# Minibinder variants against Cohaesibacter Ap4A hydrolase

The starting design is a 94-residue minibinder that rests its second and third helices against diadenosine tetraphosphate (Ap4A) hydrolase from Cohaesibacter.

Target sequence: MVEFTLDPQLKADSLPLAELKLCTVRLMNDSNFPWLVMIPQIAGAEELIDLTPKDQHRLTDEIARVSKVLQAETGCDKLNVASLGNQVRQLHIHVIARFEGDAAWAGPIWGKMPARPYEKASACTLIERIAAALL

Starting design: SDDGATPEEDAIEAQFSRDLQAIIRKLEGKGDKSPGDQRAIVASKILVRMIREQWSELAQAFAARQAKRPGVNPEFKKILERFLASMKAAKARQ

Structure prediction before any mutation:
């Protein structure tokens, strides 16, 4: 059986944050948006329907948990929750805090601007606050 | 680090990772955990992942922040301070 391994592109584009029961949670290294990505730690999973019904429910519960924390920690106007697998095939779920007037409002963030890596102190602050609230 | 980290820095980070994994095991085995113990477990797991993924500067910044928090687990604080001092000394020799 193939063990779970994080997709190299997801690893390169994000910072480690937390491990939940099903998902590893990472901070996308783009300070333009408070942006988490959740990856179910199930080897070979590319689509939601590749998960058992039990794991689909667990994923939904974890998305809700991450969403509540991100909303509370950022005070965002909206959350965007999406999964897009055309380039990175490994199943992953974006949870993005959106503000009216942010750089991509009112559209999706994809392709709007180059990623802006976090300053270290800013990344540490956000990782600590979110991880502590999740765990 | 794969991207030009010195052997000395690699050795310091390897020892830090071992110390973090040891304190995780020690604190997780405690029956009664203080808030400082729980924060040390969480922070140690984050730091282990940062080191494994070669986020050395981020790990140093995160460690420094953790060492200054009120109520930090004393053994964890010593591990953090040793890492930070060793990395600072290693950088100064470059």
């Amino acid at each position: 059986m193939v063990e779970f391994t994080l997709d190299p592109q997801l690893k390169a584009d994000s910072l480690p944050l937390a491990e939940l029961k099903l998902c590893t949670v990472r901070l996308m290294n783009d300070s333009n948006f408070p942006w988490l990505v959740m990856i179910p730690q199930i080897a070979g999973a590319e689509e939601l329907i590749d998960l058992t019904p039990k794991d689909q429910h667990r994923l939904t519960d974890e998305i809700a948990r991450v969403s509540k924390v991100l909303q509370a920690e950022t005070g965002c106007d909206k959350l965007n929750v999406a999964s897009l697998g055309n380039q990175v095939r490994q199943l992953h779920i974006h949870v993005i805090a959106r503000f009216e007037g942010d750089a991509a409002w009112a559209g999706p963030i994809w392709g709007k601007m180059p990623a802006r890596p976090y300053e270290k102190a800013s990344a540490c602050t956000l990782i600590e606050r979110i991880a502590a609230a999740l765990l | 680090s794969d991207d030009g980290a010195t052997p000395e820095e690699d050795a310091i980070e390897a020892q830090f990772s071992r110390d973090l994994q040891a304190i995780i095991r020690k604190l997780e085995g405690k029956g009664d955990k203080s808030p400082g113990d729980q924060r040390a477990i969480v922070a140690s797991k984050i730091l282990v992942r940062m080191i494994r993924e070669q986020w050395s500067e981020l790990a140093q910044a995160f460690a420094a922040r953790q060492a200054k928090r009120p109520g930090v687990n004393p053994e964890f604080k010593k591990i953090l301070e040793r890492f930070l001092a060793s990395m600072k000394a290693a950088k100064a020799r470059q």

On binder helix 2, Val42 and Ile46 meet a hydrophobic stretch formed by target Ile127, Ala131 and Leu135. Binder Arg49 lies along the target strand around Pro16, and binder Glu53 forms a salt bridge with target Arg26. Helix 3 follows the target helix bearing Lys120, Cys124 and Glu128.

All structures and binding effects here are computed, and none has been tested by experiment. Each design makes one swap in the baseline, the best binder so far.

## 1. Q38K

In the Q38K variant, predicted recognition of the target is about equal to that of the baseline. Neither glutamine nor lysine keeps a steady contact from this helix 2 position, and Gln38 stays.

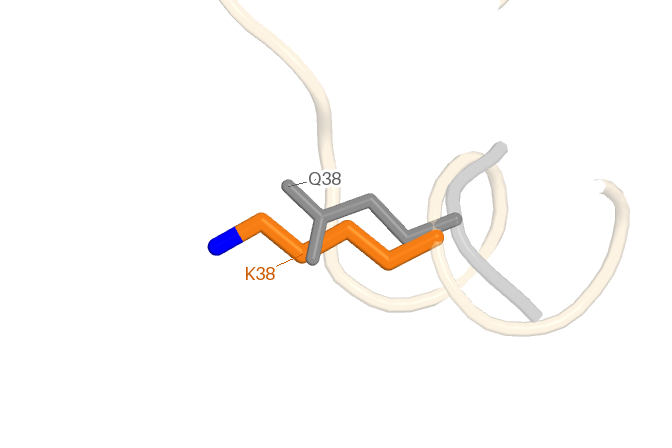
Q38K, with the old side chain gray and the new one orange; target residues, blue in these close-ups, are too distant to appear here. Dashes in these pictures mark polar contacts in a single prediction; the text counts only contacts that most of the models share.

## 2. R52E

Computed binding strength for the R52E variant is higher than for the baseline. Neither residue at this helix 2 position engages the target steadily, so direct contacts do not explain the gain.

Nearby, binder Ile46, Met50 and Phe62 pick up target Leu17, Pro16 and Ile127, respectively, while binder Arg49 and Glu53 shed some packing along the strand. The charge reversal may alter how the helix settles. R52E joins the baseline.

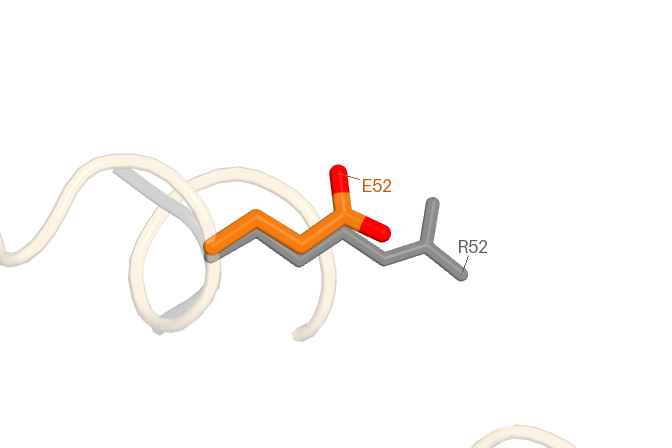
R52E, with no target residue near enough to draw.

## 3. R65T

After R65T, the binder is expected to hold the target more loosely than the baseline does. Arg65, on helix 3, lies against target Cys124 and Thr125, hydrogen bonds to the latter and forms a salt bridge with target Glu128. The short, neutral threonine only grazes Glu128, so lost reach and charge are likely causes. Binder Val42 gains target Ala131, but the packing that came with R52E disappears.

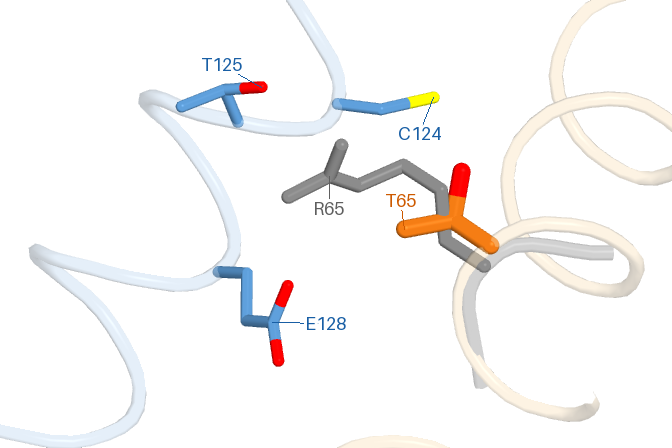
R65T beside target Cys124, Thr125 and Glu128.

## 4. R65Y

In a word, the prediction for R65Y is worse. Tyrosine is long enough to rest against target Thr125 and Glu128, but it makes neither the hydrogen bond nor the salt bridge of the baseline's arginine. Bulk alone appears to be a poor substitute beside this acidic residue.

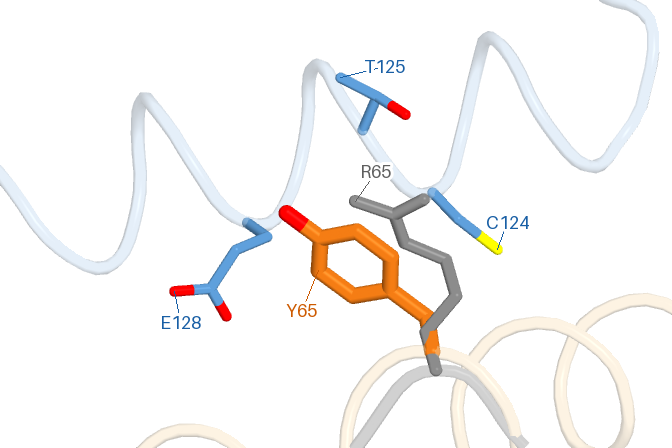
R65Y with target Cys124, Thr125 and Glu128.

## 5. R65K

In the R65K variant, modeled recognition roughly matches the baseline. Lysine lies against target Glu128 without arginine's salt bridge or its contacts with target Cys124 and Thr125. Given the threonine and tyrosine results, a flexible positive side chain near Glu128 may matter more than any particular bond. The baseline keeps Arg65.

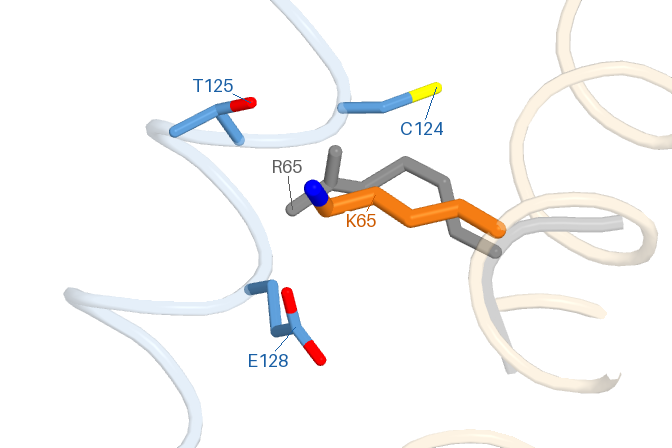
R65K near target Cys124, Thr125 and Glu128.

## 6. I46A

Predicted binding strength for the I46A variant is lower than for the baseline. Ile46 reaches from helix 2 to target Leu17 and Ile127, whereas alanine only brushes target Pro16 and Leu17. The smaller side chain probably leaves this hydrophobic patch underfilled. New contacts from binder Lys45 to target Glu19 and from binder Arg49 to target Gln41 do not make up the difference.

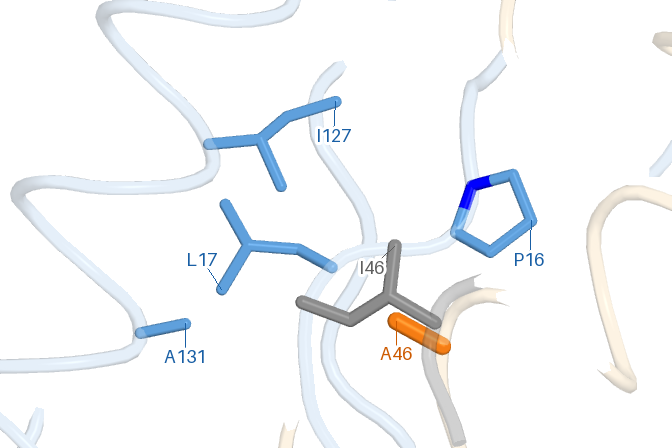
I46A among target Pro16, Leu17, Ile127 and Ala131.

## 7. A61V

After A61V, the binder is predicted to grip the target far more tightly than the baseline does. Ala61, on helix 3, scarcely reaches target Lys120 and Cys124, while valine packs against both. Its extra methyl groups plausibly fill a gap between the cysteine and the hydrocarbon stem of the lysine.

Binder Phe62 loses target Ile127 and binder Arg69 loses its salt bridge to target Glu128, yet the balance is favorable. A61V is carried forward with R52E.

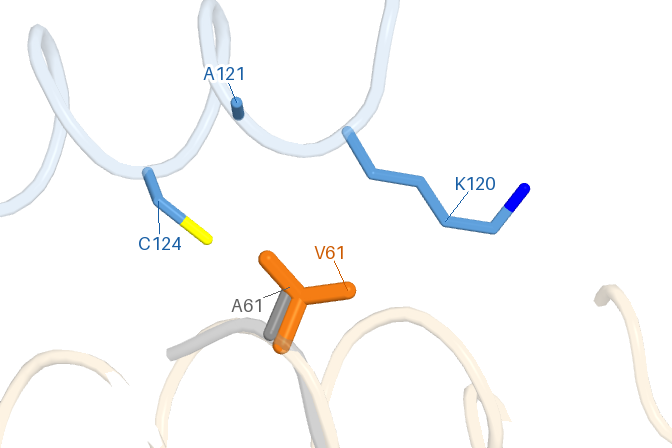
A61V beside target Lys120, Ala121 and Cys124.

## 8. E57G

The computed effect of E57G is best summed up as neutral. Glu57, on helix 3, lies against target Lys120 and forms a salt bridge with it, while glycine makes only glancing contact. Salt bridges that compete with water often contribute little, which may be the case here. Glu57 stays.

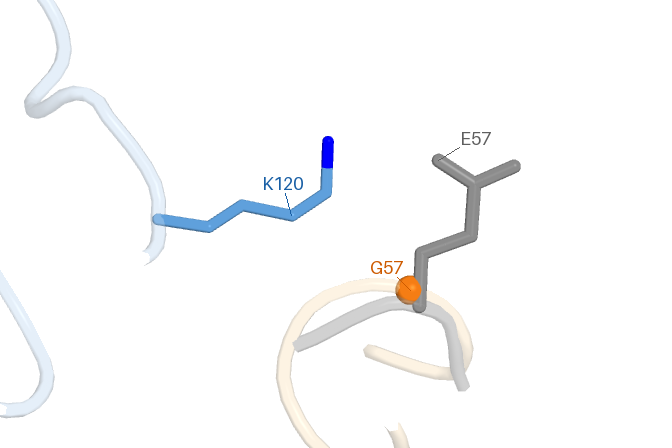
E57G next to target Lys120.

## 9. R65H

In the R65H variant, predicted recognition is far poorer than in the baseline. Histidine replaces the salt bridge to target Glu128 with a hydrogen bond and loses touch with target Cys124 and Thr125. Binder Arg69 regains its bridge to Glu128 without rescuing the design. Histidine is shorter than arginine and mostly uncharged, which fits the inference that position 65 needs both reach and positive charge.

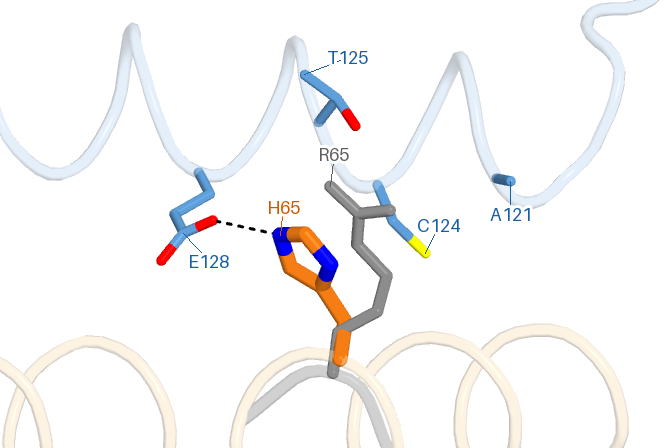
R65H with target Ala121, Cys124, Thr125 and Glu128.

## 10. L58F

Modeled binding strength for the L58F variant seems level with the baseline. On helix 3, phenylalanine keeps leucine's contacts with target Leu15 and Lys120 and adds target Ala123. Binder Trp55 gains a hydrogen bond to the backbone of target Ser14, while binder Ile46 leaves target Ile127. The ring appears to fit without net benefit, so Leu58 stays.

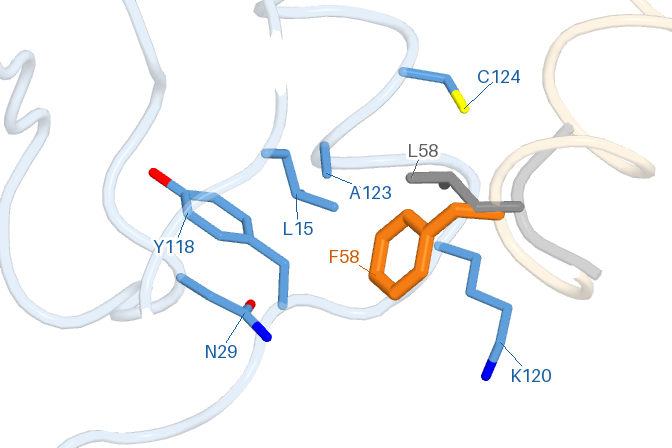
L58F among target residues including Leu15, Lys120 and Ala123.

## 11. L58V

After L58V, the binder is expected to hold on about as tightly as the baseline does. Valine still reaches target Leu15 and Lys120, and binder Trp55 and Ile46 change contacts just as they do with phenylalanine. Position 58 seems to accept hydrophobic side chains of several sizes. The baseline is unchanged.

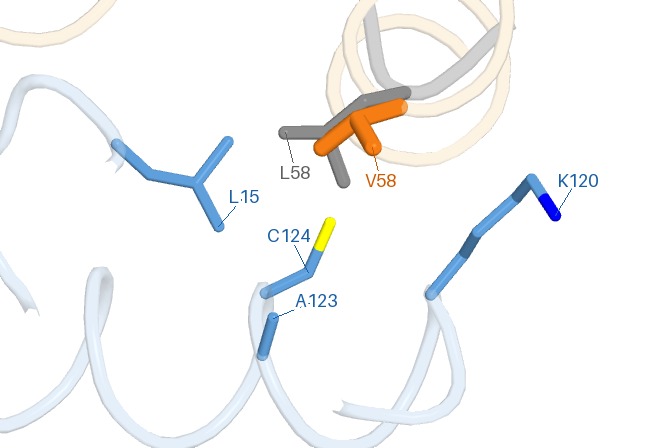
L58V with target Leu15, Lys120, Ala123 and Cys124.

## 12. E53Q

Put briefly, the prediction for E53Q is far worse than for the baseline. Glu53, on helix 2, rests against target Lys11 and forms a salt bridge with target Arg26. Glutamine keeps the Lys11 contact but offers Arg26 only a hydrogen bond. Because the two side chains are so alike in shape, the missing negative charge is the likely cause.

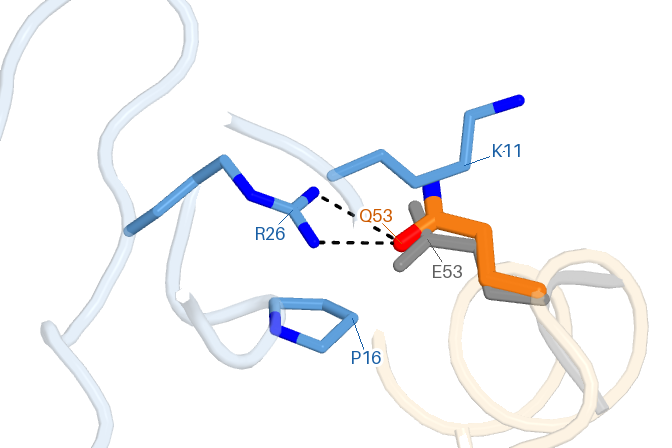
E53Q beside target Lys11, Pro16 and Arg26.

## 13. R49D

In the R49D variant, computed recognition is on a par with the baseline. Aspartate keeps this helix 2 position against target Pro16, but arginine's salt bridge to target Glu19 gives way to a close approach of like charges. Binder Ile46 also loses target Ile127. These contacts would suggest a penalty and do not explain the tie. Arg49 stays.

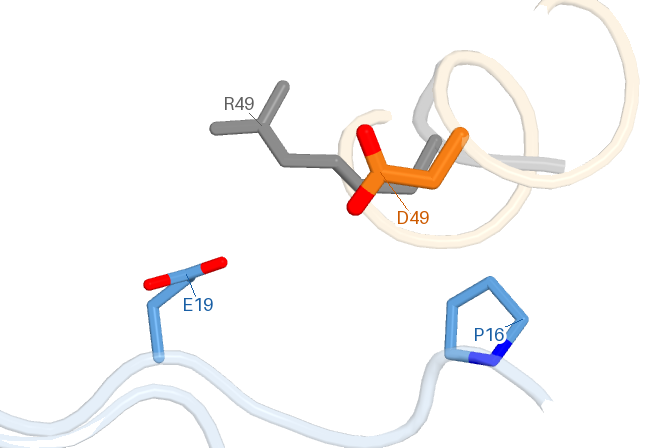
R49D near target Pro16 and Glu19.

## 14. D2Y

Predicted binding strength for the D2Y variant is about the same as for the baseline. Asp2, in the binder's N-terminal loop, only skims target Lys120, and tyrosine finds no lasting contact. The position seems peripheral, and the swap is not kept.

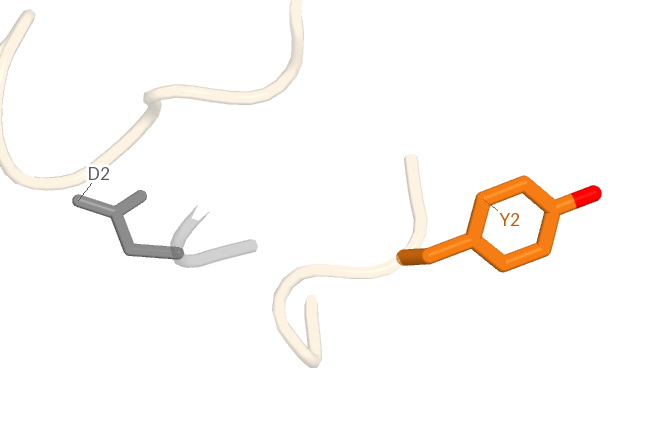
D2Y, with the old binder laid onto the new pose and no target residue near enough to draw.

## 15. E53L

After E53L, the binder is predicted to hold the target far more loosely than the baseline does. The variant cannot be placed on the target with confidence, so its contacts are uncertain. Leucine has no way to reproduce glutamate's salt bridge to target Arg26, which may help fix the binder in position.

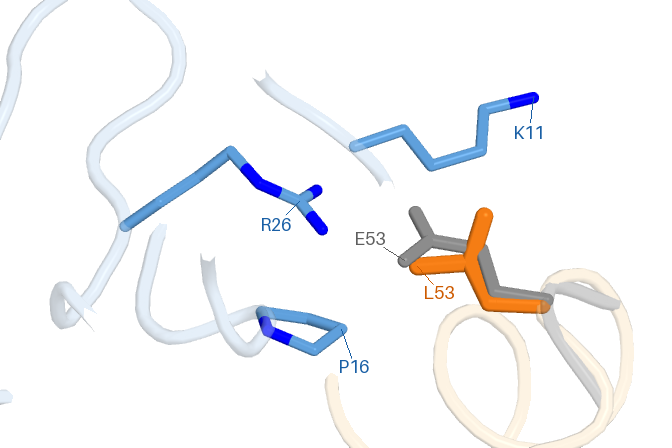
E53L laid onto the earlier design's pose, with target Lys11, Pro16 and Arg26.

## 16. E53Y

The short verdict on E53Y, as computed, is much worse. Here too, no reliable pose emerges. Tyrosine can form hydrogen bonds, but it is bulky and uncharged, and probably cannot stand in for the baseline's glutamate beside target Lys11 and Arg26.

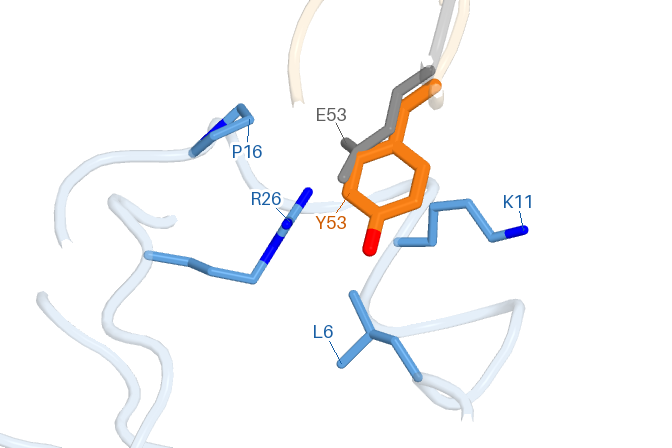
E53Y with target Leu6, Lys11, Pro16 and Arg26.

## 17. E53K

In the E53K variant, modeled recognition falls far below the baseline. The binder adopts a different pose, in which Lys53 lies against target Glu73 and Thr74, hydrogen bonds to the backbone of target Ala72 and uses its own backbone to bond with target Arg129. Repulsion from target Lys11 and Arg26 plausibly disfavors the original placement. Glu53 stays.

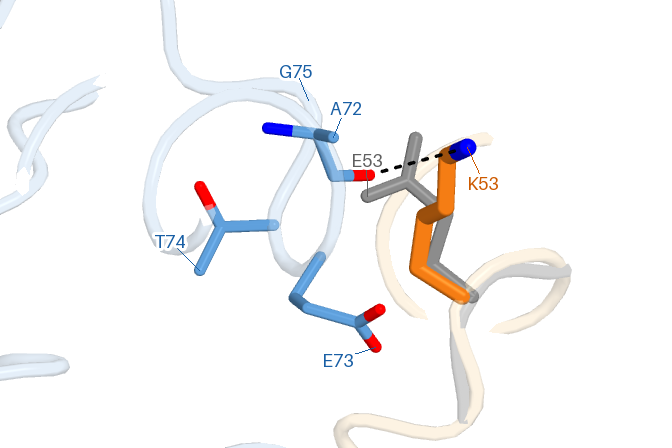
E53K, with the old binder laid onto the new pose beside target Ala72, Glu73, Thr74 and Gly75.

## 18. R49Y

Expected binding strength for the R49Y variant is far lower than for the baseline. Tyrosine spreads along the target strand from Pro16 to Glu19 and gives up the salt bridge to Glu19. That loss alone is an unlikely explanation, since R49D tolerates it.

The ring may instead disturb how the binder sits. Binder Ile46 and Met50 lose target Leu17 and Pro16, and binder Arg65 loses its bridge to target Glu128. New contacts from binder Ile46, Glu53 and Arg69 to target Ala131, Pro16 and Glu128, respectively, do not compensate.

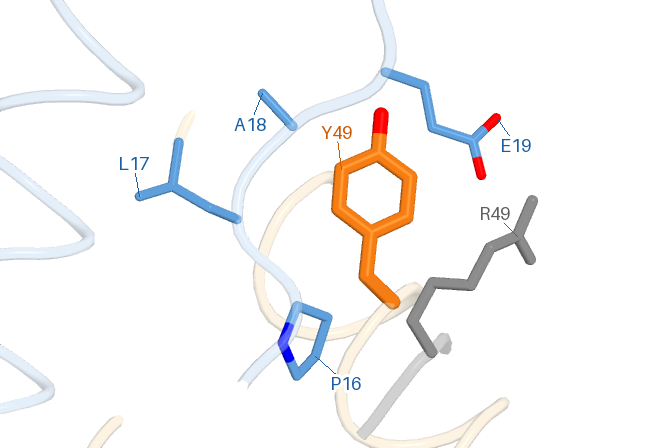
R49Y along target Pro16, Leu17, Ala18 and Glu19.

## 19. R39W

After R39W, the binder is predicted to hold the target more tightly than the baseline does. Arg39, on helix 2, has no steady partner on the target, whereas tryptophan lies against target Glu128, Ala131 and Ala132. The small alanines probably leave a shallow surface that suits a broad ring.

Binder Gln38 takes over from Val42 against target Leu135, and binder Ile46 loses target Ile127. R39W is kept.

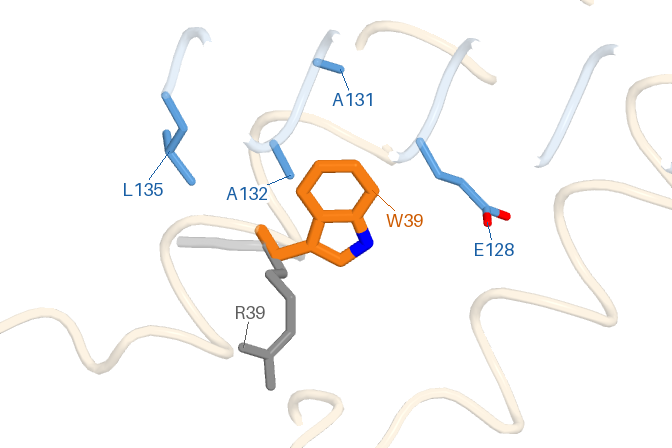
R39W beside target Glu128, Ala131, Ala132 and Leu135.

## The best design and what the target favors

The best design combines R39W, R52E and A61V. It is predicted to bind far better than the start, and its interface is modeled with confidence.

Final sequence: SDDGATPEEDAIEAQFSRDLQAIIRKLEGKGDKSPGDQWAIVASKILVRMIEEQWSELAQVFAARQAKRPGVNPEFKKILERFLASMKAAKARQ

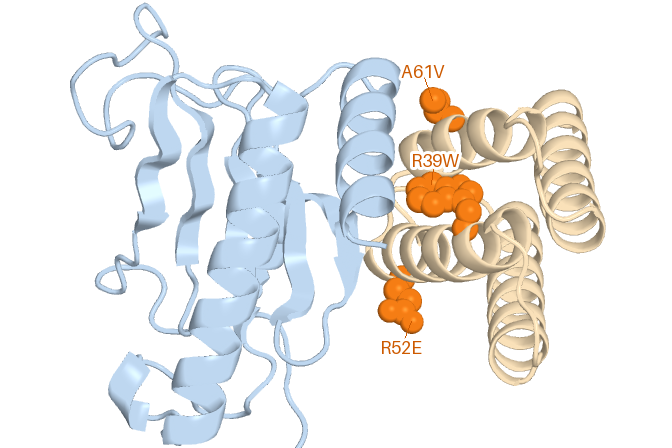
The final complex, with the target pale blue, the binder pale orange and side chains that differ from the start shown as orange spheres.

The predictions favor a binder with glutamate at 53, facing target Arg26, and a long positive side chain at 65, arginine or lysine, near target Glu128. They also favor hydrophobic side chains large enough to reach the surface: valine at 61 against target Lys120 and Cys124, isoleucine at 46 against target Leu17, and tryptophan at 39 over target Ala131 and Ala132. Glutamate is preferred to arginine at binder position 52, apparently for indirect reasons.

Binder positions 2, 38, 57 and 58 tolerate the swaps tried, and 49 accepts aspartate. The predictions argue against a neutral or positive residue at 53, a short or uncharged one at 65, alanine at 46 and tyrosine at 49.